Target, a PTS EIIB type-2 domain-containing protein: MAGEKRILVACGTGVCTSTMAINKLKDALDKRGKLKLVKINQCKIAELASMAGENDLVVATTQVSAKINIPVVLGTAFLTGVGVDQVVEEIIGLLKI

Starting design, an 89-residue minibinder: SQEEEVLRLAKYFDKAIDNLEKIDKKFSPKEKKEFFTEIADSLADQFIPKGKAKEVSEFYPALKAAAEKGDFEEFKKAMKELLKKVKES

Modelled complex:
């Protein structure tokens, strides 16, 4: 859809962890009526530098050492379940949605 | 200050351990290994820049070994020891 914001979710380990983090992010955005405003993509940390350019914001579950031209948000909350609201509000603010 | 950030982060992961106990019962063995590994790495990455590299290096091997087994009780024990040490230093 035209005008969508694109979120790239990067996890350091397996597909299962990324899927769980994405589902938590989707649920939190949906509760705020924001899910339709975004498209969520996933990658491994190793792919992040090559994939970031087509996205508006990165959510990473580990520290990102690569230089990236878009905002990077630490997404530990999506793993632990603790502090999800605060991180989601930060994401919404950075995306201006 | 850096010490205030260390204490805040330690308190955060203390709460996370409690929440992980609830999550542990929901996952397959493979999911637990991946999940605990990611949490261990996230914890290490957040404490090392805050002057706690020595504490992380001491306890991280035990934390990762527990994660590779998918053993929540061993993982919790290793994490609590690490968190105690970073708060004391």
């Amino acid at each position: 859809m035209a005008g969508e914001k694109r979120i790239l979710v990067a996890c350091g380990t397996g597909v299962c962890t990324s899927t769980m983090a994405i589902n938590k992010l989707k649920d939190a955005l949906d509760k705020r009526g924001k899910l339709k405003l975004v498209k969520i993509n996933q990658c491994k940390i190793a792919e992040l530098a090559s994939m970031a350019g087509e996205n508006d914001l990165v959510v990473a579950t580990t520290q990102v050492s690569a230089k990236i031209n878009i905002p990077v948000v630490l997404g530990t909350a999506f793993l632990t379940g603790v502090g999800v609201d605060q991180v989601v509000e930060e994401i919404i603010g950075l995306l201006k949605i | 200050s850096q010490e205030e950030e260390v204490l805040r982060l330690a308190k955060y992961f203390d709460k996370a351990i409690d929440n992980l106990e609830k999550i542990d019962k929901k996952f397959s063995p493979k999911e637990k290994k991946e999940f605990f590994t990611e949490i261990a790495d996230s914890l290490a990455d957040q404490f090392i820049p805050k002057g706690k590299a020595k504490e992380v290096s001491e306890f991280y091997p035990a934390l990762k070994a527990a994660a590779e087994k998918g053993d929540f009780e061993e993982f919790k024990k290793a994490m609590k020891e690490l968190l105690k040490k970073v708060k004391e230093s």

The site includes a glycine- and threonine-rich stretch at target Cys11 to Thr17, a polar loop at target Thr61 to Gln63, and a more hydrophobic surface formed by target Met20, Leu74, Thr76, Leu79, Thr80 and Val82. Binder helix 1 lies against target Thr76, Thr80 and Val82, while helix 2 spans the rest. Residues not marked as the target's belong to the binder. All structures and effects on binding are computed rather than measured, and may be mistaken. Each variant is built on and compared with the current lead, initially the starting design.

F13H+E38R+Q46F is predicted to diminish binding sharply. In the current lead, Glu38 hydrogen-bonds to the backbone of target Gly12 and Thr13, Phe13 rests on target Thr76, and Gln46 hydrogen-bonds to that threonine. The variant cannot be placed reliably. Arginine plausibly clashes with a loop suited to a carboxylate, though its effect is not isolated.

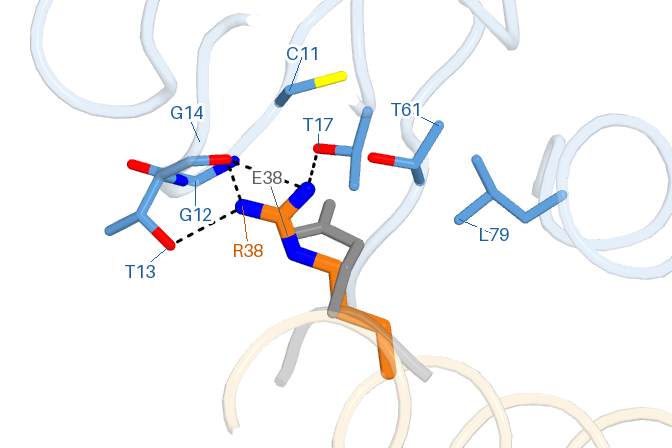
E38R, with the old side chain gray, the new one orange, and target residues including Gly12, Thr13 and Thr61 blue. Throughout, dashed lines are the polar contacts of just the one model drawn; the description keeps to bonds found in a majority of the models.

F27W+E31K+D45E is also predicted to diminish binding greatly. The original residues touch target Met20, Cys16 and Gln63, respectively. With no dependable model of the new complex, the larger ring, reversed charge and longer acid all remain possible causes.

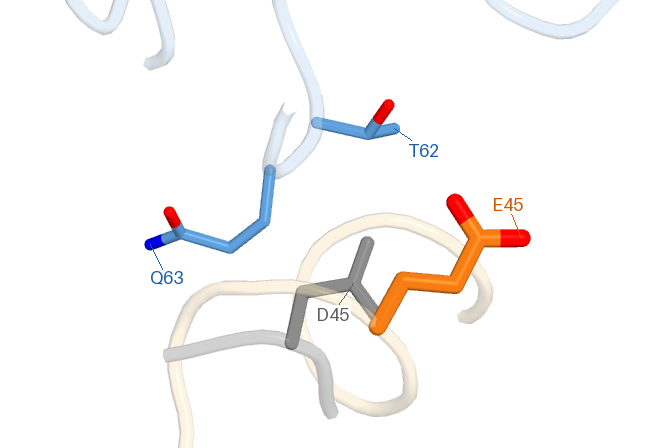
D45E near target Thr62 and Gln63, with the variant overlaid on the earlier design's pose.

K22E+P49A+E74M is predicted to boost binding and becomes the current lead. Ala49 meets target Gln63, whereas proline had no lasting contact; positions 22 and 74 have none before or after. Elsewhere, Tyr12 and Glu34 gain hydrogen bonds to the backbone of target Ala77 and Val15, while Glu38 and Ser42 lose theirs to the target Thr13 backbone and Thr76. Removing proline may let helix 2 settle differently, but the other edits could contribute.

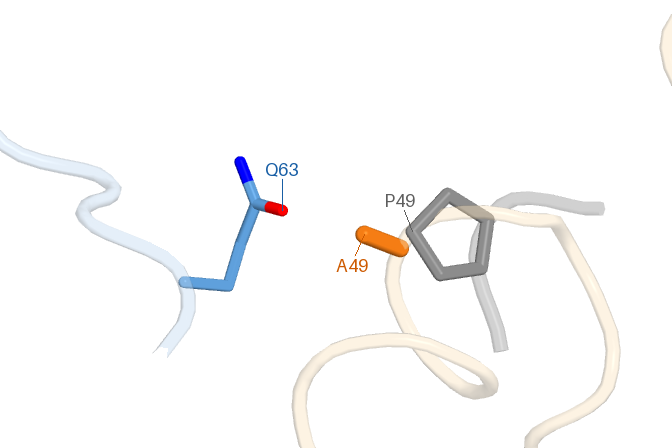
P49A beside target Gln63.

For F35Q+I39F+D45E, the prediction is greatly diminished binding. Phe35 and Ile39 normally cover target Leu79, Phe35 also meets target Met20, and Asp45 hydrogen-bonds to target Thr62. No trustworthy arrangement emerges for the variant. A polar glutamine beside a bulkier phenylalanine may fit this hydrophobic patch poorly.

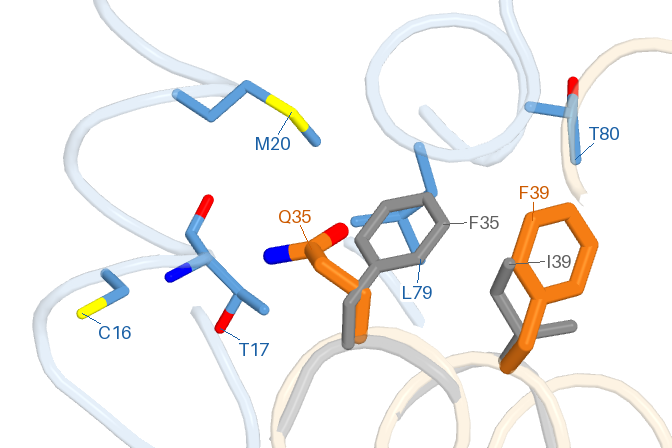
F35Q+I39F near target Met20 and Leu79, superposed on the earlier design's pose.

N19Y+E34L+S42A is expected to diminish binding severely. Each original residue hydrogen-bonds to target backbone: Asn19 at target Thr80 and Gly81, Glu34 at target Val15 to Thr17, and Ser42 at target Thr61. The new contacts are uncertain, but leucine and alanine side chains cannot form such bonds, which may explain the loss.

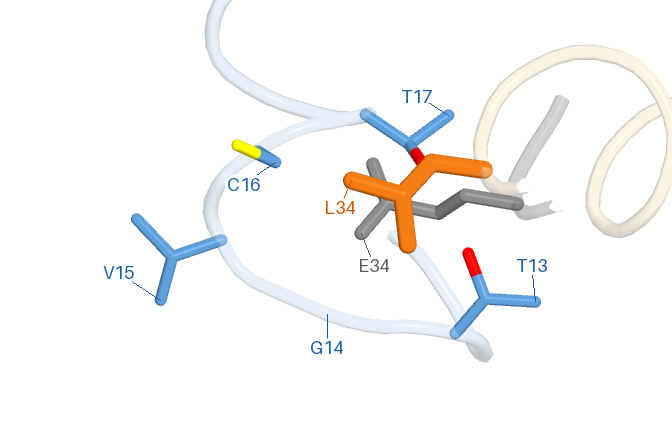
E34L alongside target Thr13 to Thr17.

Predicted binding is much diminished with Y12I+K15L+E34Y. In the current lead, Tyr12 hydrogen-bonds to target Thr80 and the backbone of target Ala77 and Val82, and Lys15 leans on that valine. Glu34 sits at the start of a target helix, where exposed backbone amides generally favor a negative charge. The variant has no well-defined placement, perhaps because both the Tyr12 hydroxyl and this charge are gone.

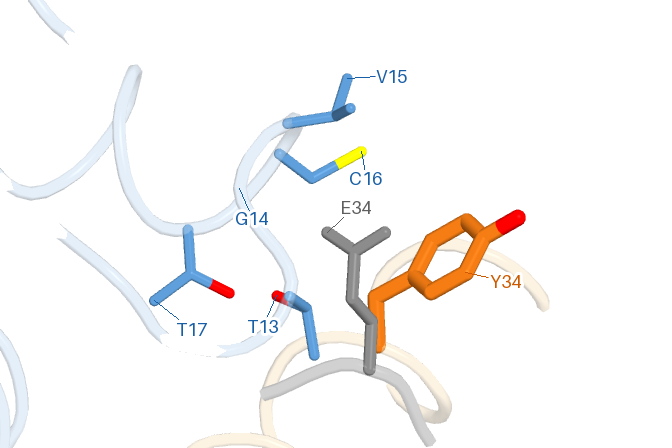
E34Y and the target segment from Thr13 to Thr17.

A16H+E34Q+S42L is predicted to diminish binding by a wide margin. Ala16 sits against target Thr80 and Ser42 against target Thr61 and Thr62, so larger replacements may crowd the interface. Glutamine keeps the shape of Glu34 but offers target Val15 to Thr17 no charge. Without a credible bound structure, both explanations are tentative.

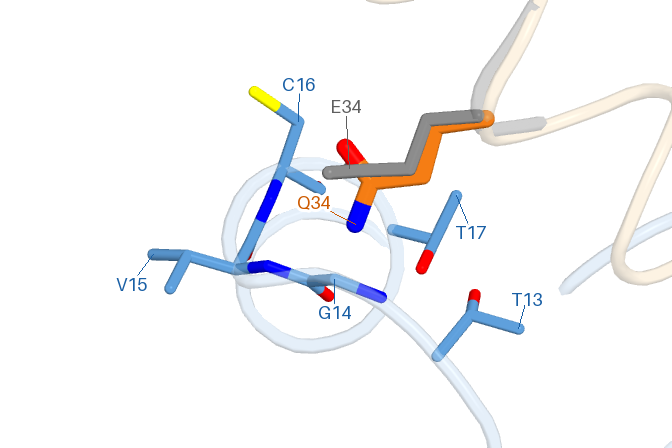
E34Q near target Thr13 to Thr17, laid over the earlier design's pose.

With E38K+D45N+Q46M, modelled binding diminishes steeply. Glu38 had hydrogen-bonded to the target Gly12 backbone and Thr61, Asp45 to target Thr62, and Gln46 to target Thr76. The replacements cannot be located with confidence. Like arginine earlier, Lys38 would present a positive charge to groups that appear to prefer an acceptor, and Met46 gives up a polar amide.

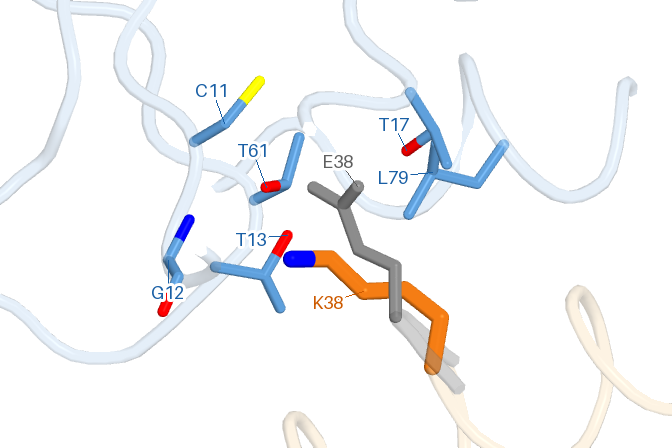
E38K among target Gly12, Thr13, Thr17 and Thr61.

K15I+N19T+A49E is predicted to diminish binding strongly. Ile15 keeps the contact with target Val82. Thr19 retains the hydrogen bond to the target Thr80 backbone but, unlike asparagine, misses target Gly81 and Val82. Glu49 hydrogen-bonds to target Gln63, which alanine simply touched. Tyr12 and Glu34 also lose their bonds to target Ala77 and Val15. These scattered losses may add up, though they do not clearly explain so large a drop.

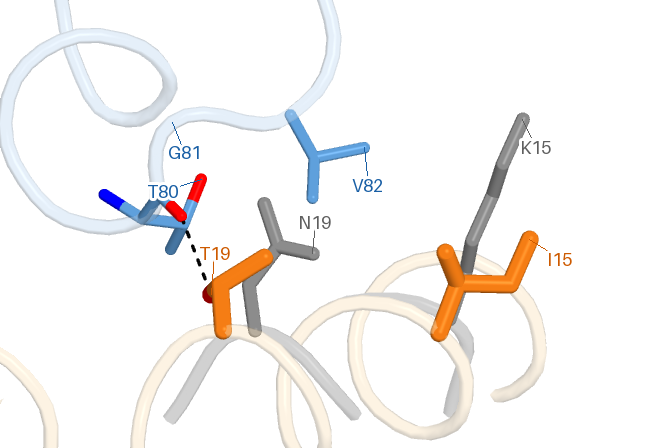
N19T+K15I next to target Thr80, Gly81 and Val82.

E31R+I39A+A49N likewise greatly diminishes predicted binding. The replaced residues lie against target Cys16, Leu79 and Gln63, respectively, and the variant's binding mode is unresolved. Alanine may leave a gap beside the target leucine, but the charge reversal or the asparagine could matter as much.

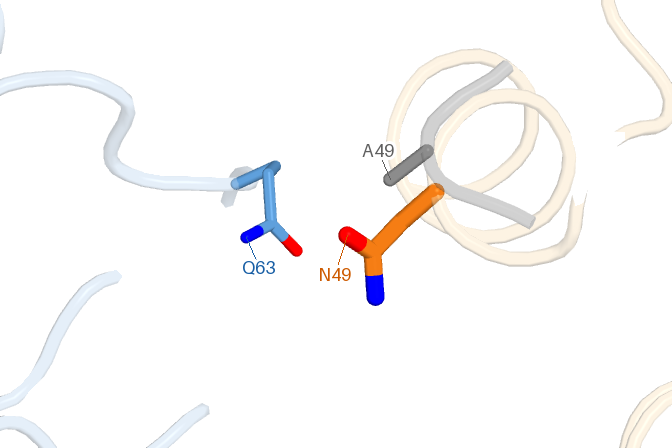
A49N beside target Gln63.

F35Y+T37A+D45S is predicted to boost binding, and all three edits are carried forward. Tyr35 preserves the ring contact with target Met20 and hydrogen-bonds to the backbone of target Leu79, a residue that phenylalanine only rested against. Ser45 trades the aspartate's bond to target Thr62 for packing and a backbone hydrogen bond at target Gln63. Position 37 has no persistent contact in either form, and Ser42 stops touching target Thr62. The new backbone bonds are a plausible source of the gain, although neither is tested alone.

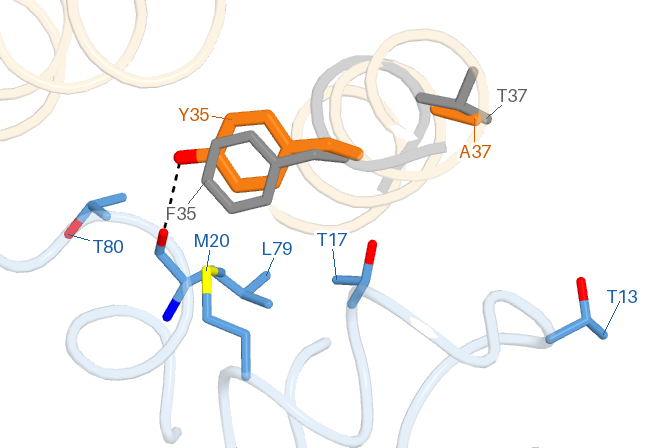
F35Y+T37A with target Thr13, Met20 and Leu79.

K15Y+E38T+Q46W is computed to diminish binding drastically. Lys15 only grazes target Val82, but Glu38 bonds to target Gly12 and Thr61, and Gln46 lies on target Leu74 while bonding to target Thr76. No convincing complex results. Threonine is probably too short to stand in for glutamate, and tryptophan may be too bulky at position 46.

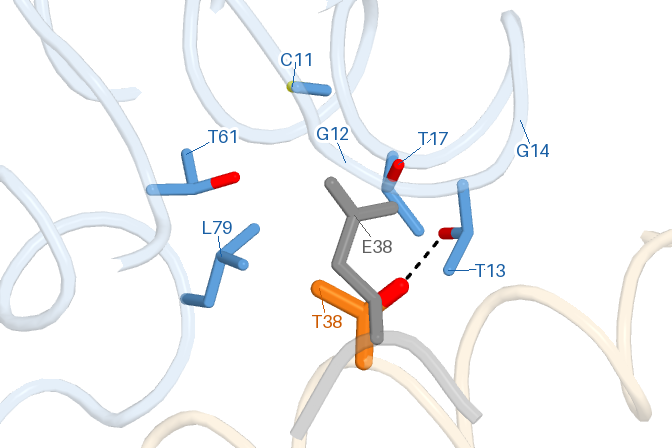
E38T facing target Gly12, Thr17 and Thr61.

Y12K+N19S+F27D leaves predicted binding heavily diminished. It removes the Tyr12 ring from target Thr76 and Val82, shortens the side chain that bonds to the target Thr80 backbone, and replaces the phenylalanine on target Met20 with an acid. The new geometry is unreliable, but charges would be expected to suit these nonpolar contacts poorly.

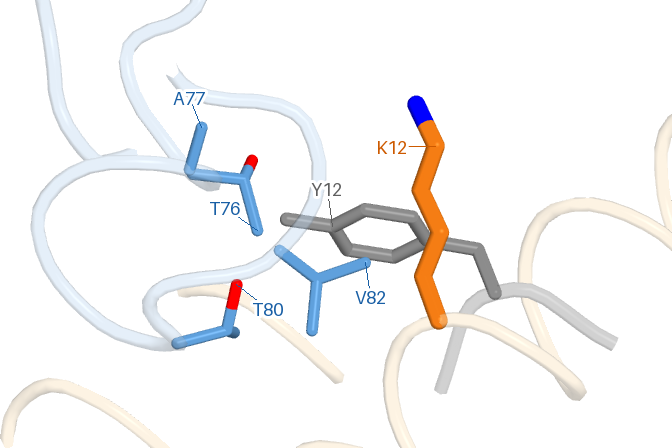
Y12K near target Thr76, Ala77, Thr80 and Val82.

Y12E+A65E+L83I is predicted to diminish binding substantially. Glu12 still touches target Val82, but lacks the tyrosine's contact with target Thr76 and its hydrogen bonds to target Ala77, Thr80 and Val82. Tyr35 gains a contact with target Thr17. Positions 65 and 83 do not steadily engage the target before or after, so losing Tyr12 is the likeliest cause, though effects on the binder's fold are possible.

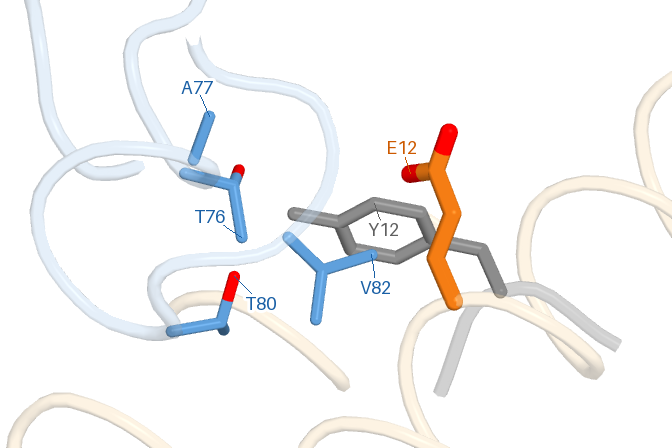
Y12E with target Thr76, Ala77, Thr80 and Val82.

E31F+S42T+S45N diminishes predicted binding, though less severely than the preceding variant. Phe31 extends the contact at target Cys16 to target Thr17 and Met20. However, Thr42 rests on target Thr76 instead of bonding to the target Thr61 backbone, and Asn45 bonds to target Thr62 instead of the target Gln63 backbone. Glu38 and Ala49 also lose packing against target Thr17 and Gln63. The added hydrophobic contact apparently does not repay the loss of the serines' backbone bonds.

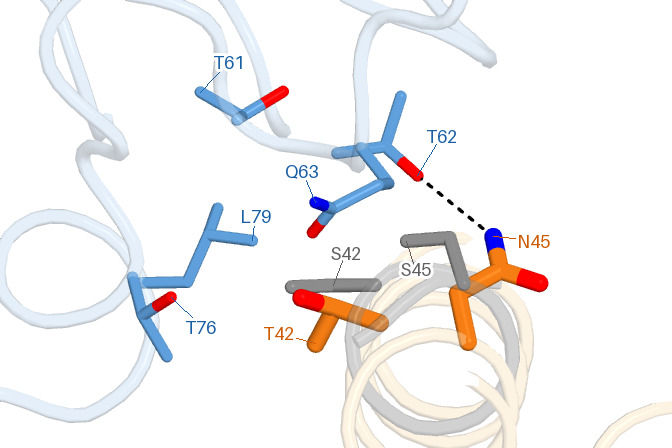
S42T+S45N near target Thr61, Thr62, Gln63 and Thr76.

A boost in binding is predicted for F13W+F27M+Y60E, which becomes the current lead. Trp13 keeps the contact with target Thr76 and also reaches target Thr80. Met27 only brushes target Cys16 and Met20, where phenylalanine sat against the latter, and position 60 remains without a stable contact. Asn19 gains contact with target Val82, while Tyr12 loses its bond to target Ala77 and Glu38 its contact with target Leu79. The broader ring at position 13 may drive the gain, but no variant isolates it.

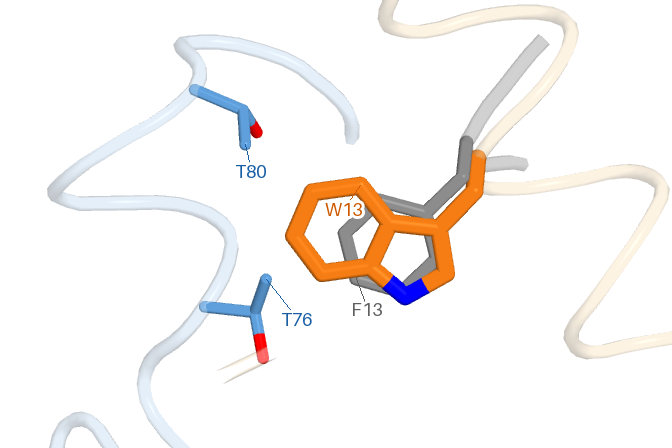
F13W against target Thr76 and Thr80.

Y12E+E34K+E38D is predicted to diminish binding sharply. Glu12 holds none of the tyrosine's contacts. Lys34 merely skims target Thr17, giving up glutamate's contact with target Gly14 and its bond to the target Cys16 backbone. Asp38 stays engaged, bonding to target Thr13, Gly14 and Thr17, but no longer to target Gly12 or Thr61. New contacts from Met27 to target Met20 and Ser42 to target Thr76 apparently fail to compensate. The loop seems able to house a shorter acid, so the other edits may account for much of the loss.

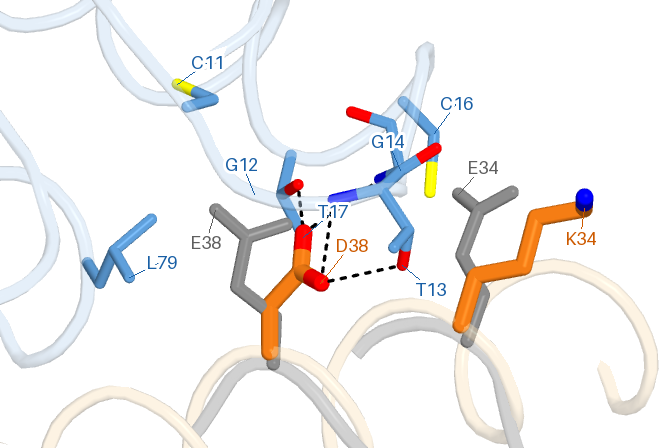
E38D+E34K near target Gly12, Thr13, Gly14, Cys16 and Thr17.

The best design overall carries F13W+K22E+F27M+F35Y+T37A+D45S+P49A+Y60E+E74M. Together these edits are predicted to boost binding greatly over the start, and the interface is modelled with confidence.

Final sequence: SQEEEVLRLAKYWDKAIDNLEEIDKKMSPKEKKEYFAEIADSLASQFIAKGKAKEVSEFEPALKAAAEKGDFEMFKKAMKELLKKVKES

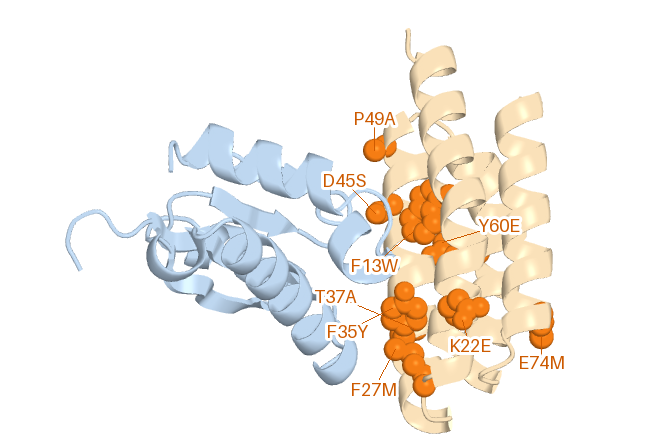
The final complex, with the target pale blue, the binder pale orange, and side chains that differ from the start as orange spheres.

The predictions favor a binder that hydrogen-bonds to this target's exposed backbone while covering the neighboring hydrophobic surface. Glutamates at positions 34 and 38 serve the target stretch from Gly12 to Thr17, with Glu38 also reaching target Thr61. Tyrosines at 12 and 35 combine ring packing with backbone hydrogen bonds at target Val82 and Leu79. Around them, the favored set is a large aromatic at 13, alanine at 16, asparagine at 19 and isoleucine at 39. Along target Thr61 to Gln63, small residues fare best, namely serines at 42 and 45 and alanine at 49, while Gln46 supplies an amide for target Thr76.

The predictions disfavor variants that remove or reverse the charge at 34 or 38, replace Tyr12, enlarge 16 or 42, or exchange Gln46 for a hydrophobic residue. Because the edits always come in groups, these preferences are inferences from recurring patterns and modelled contacts.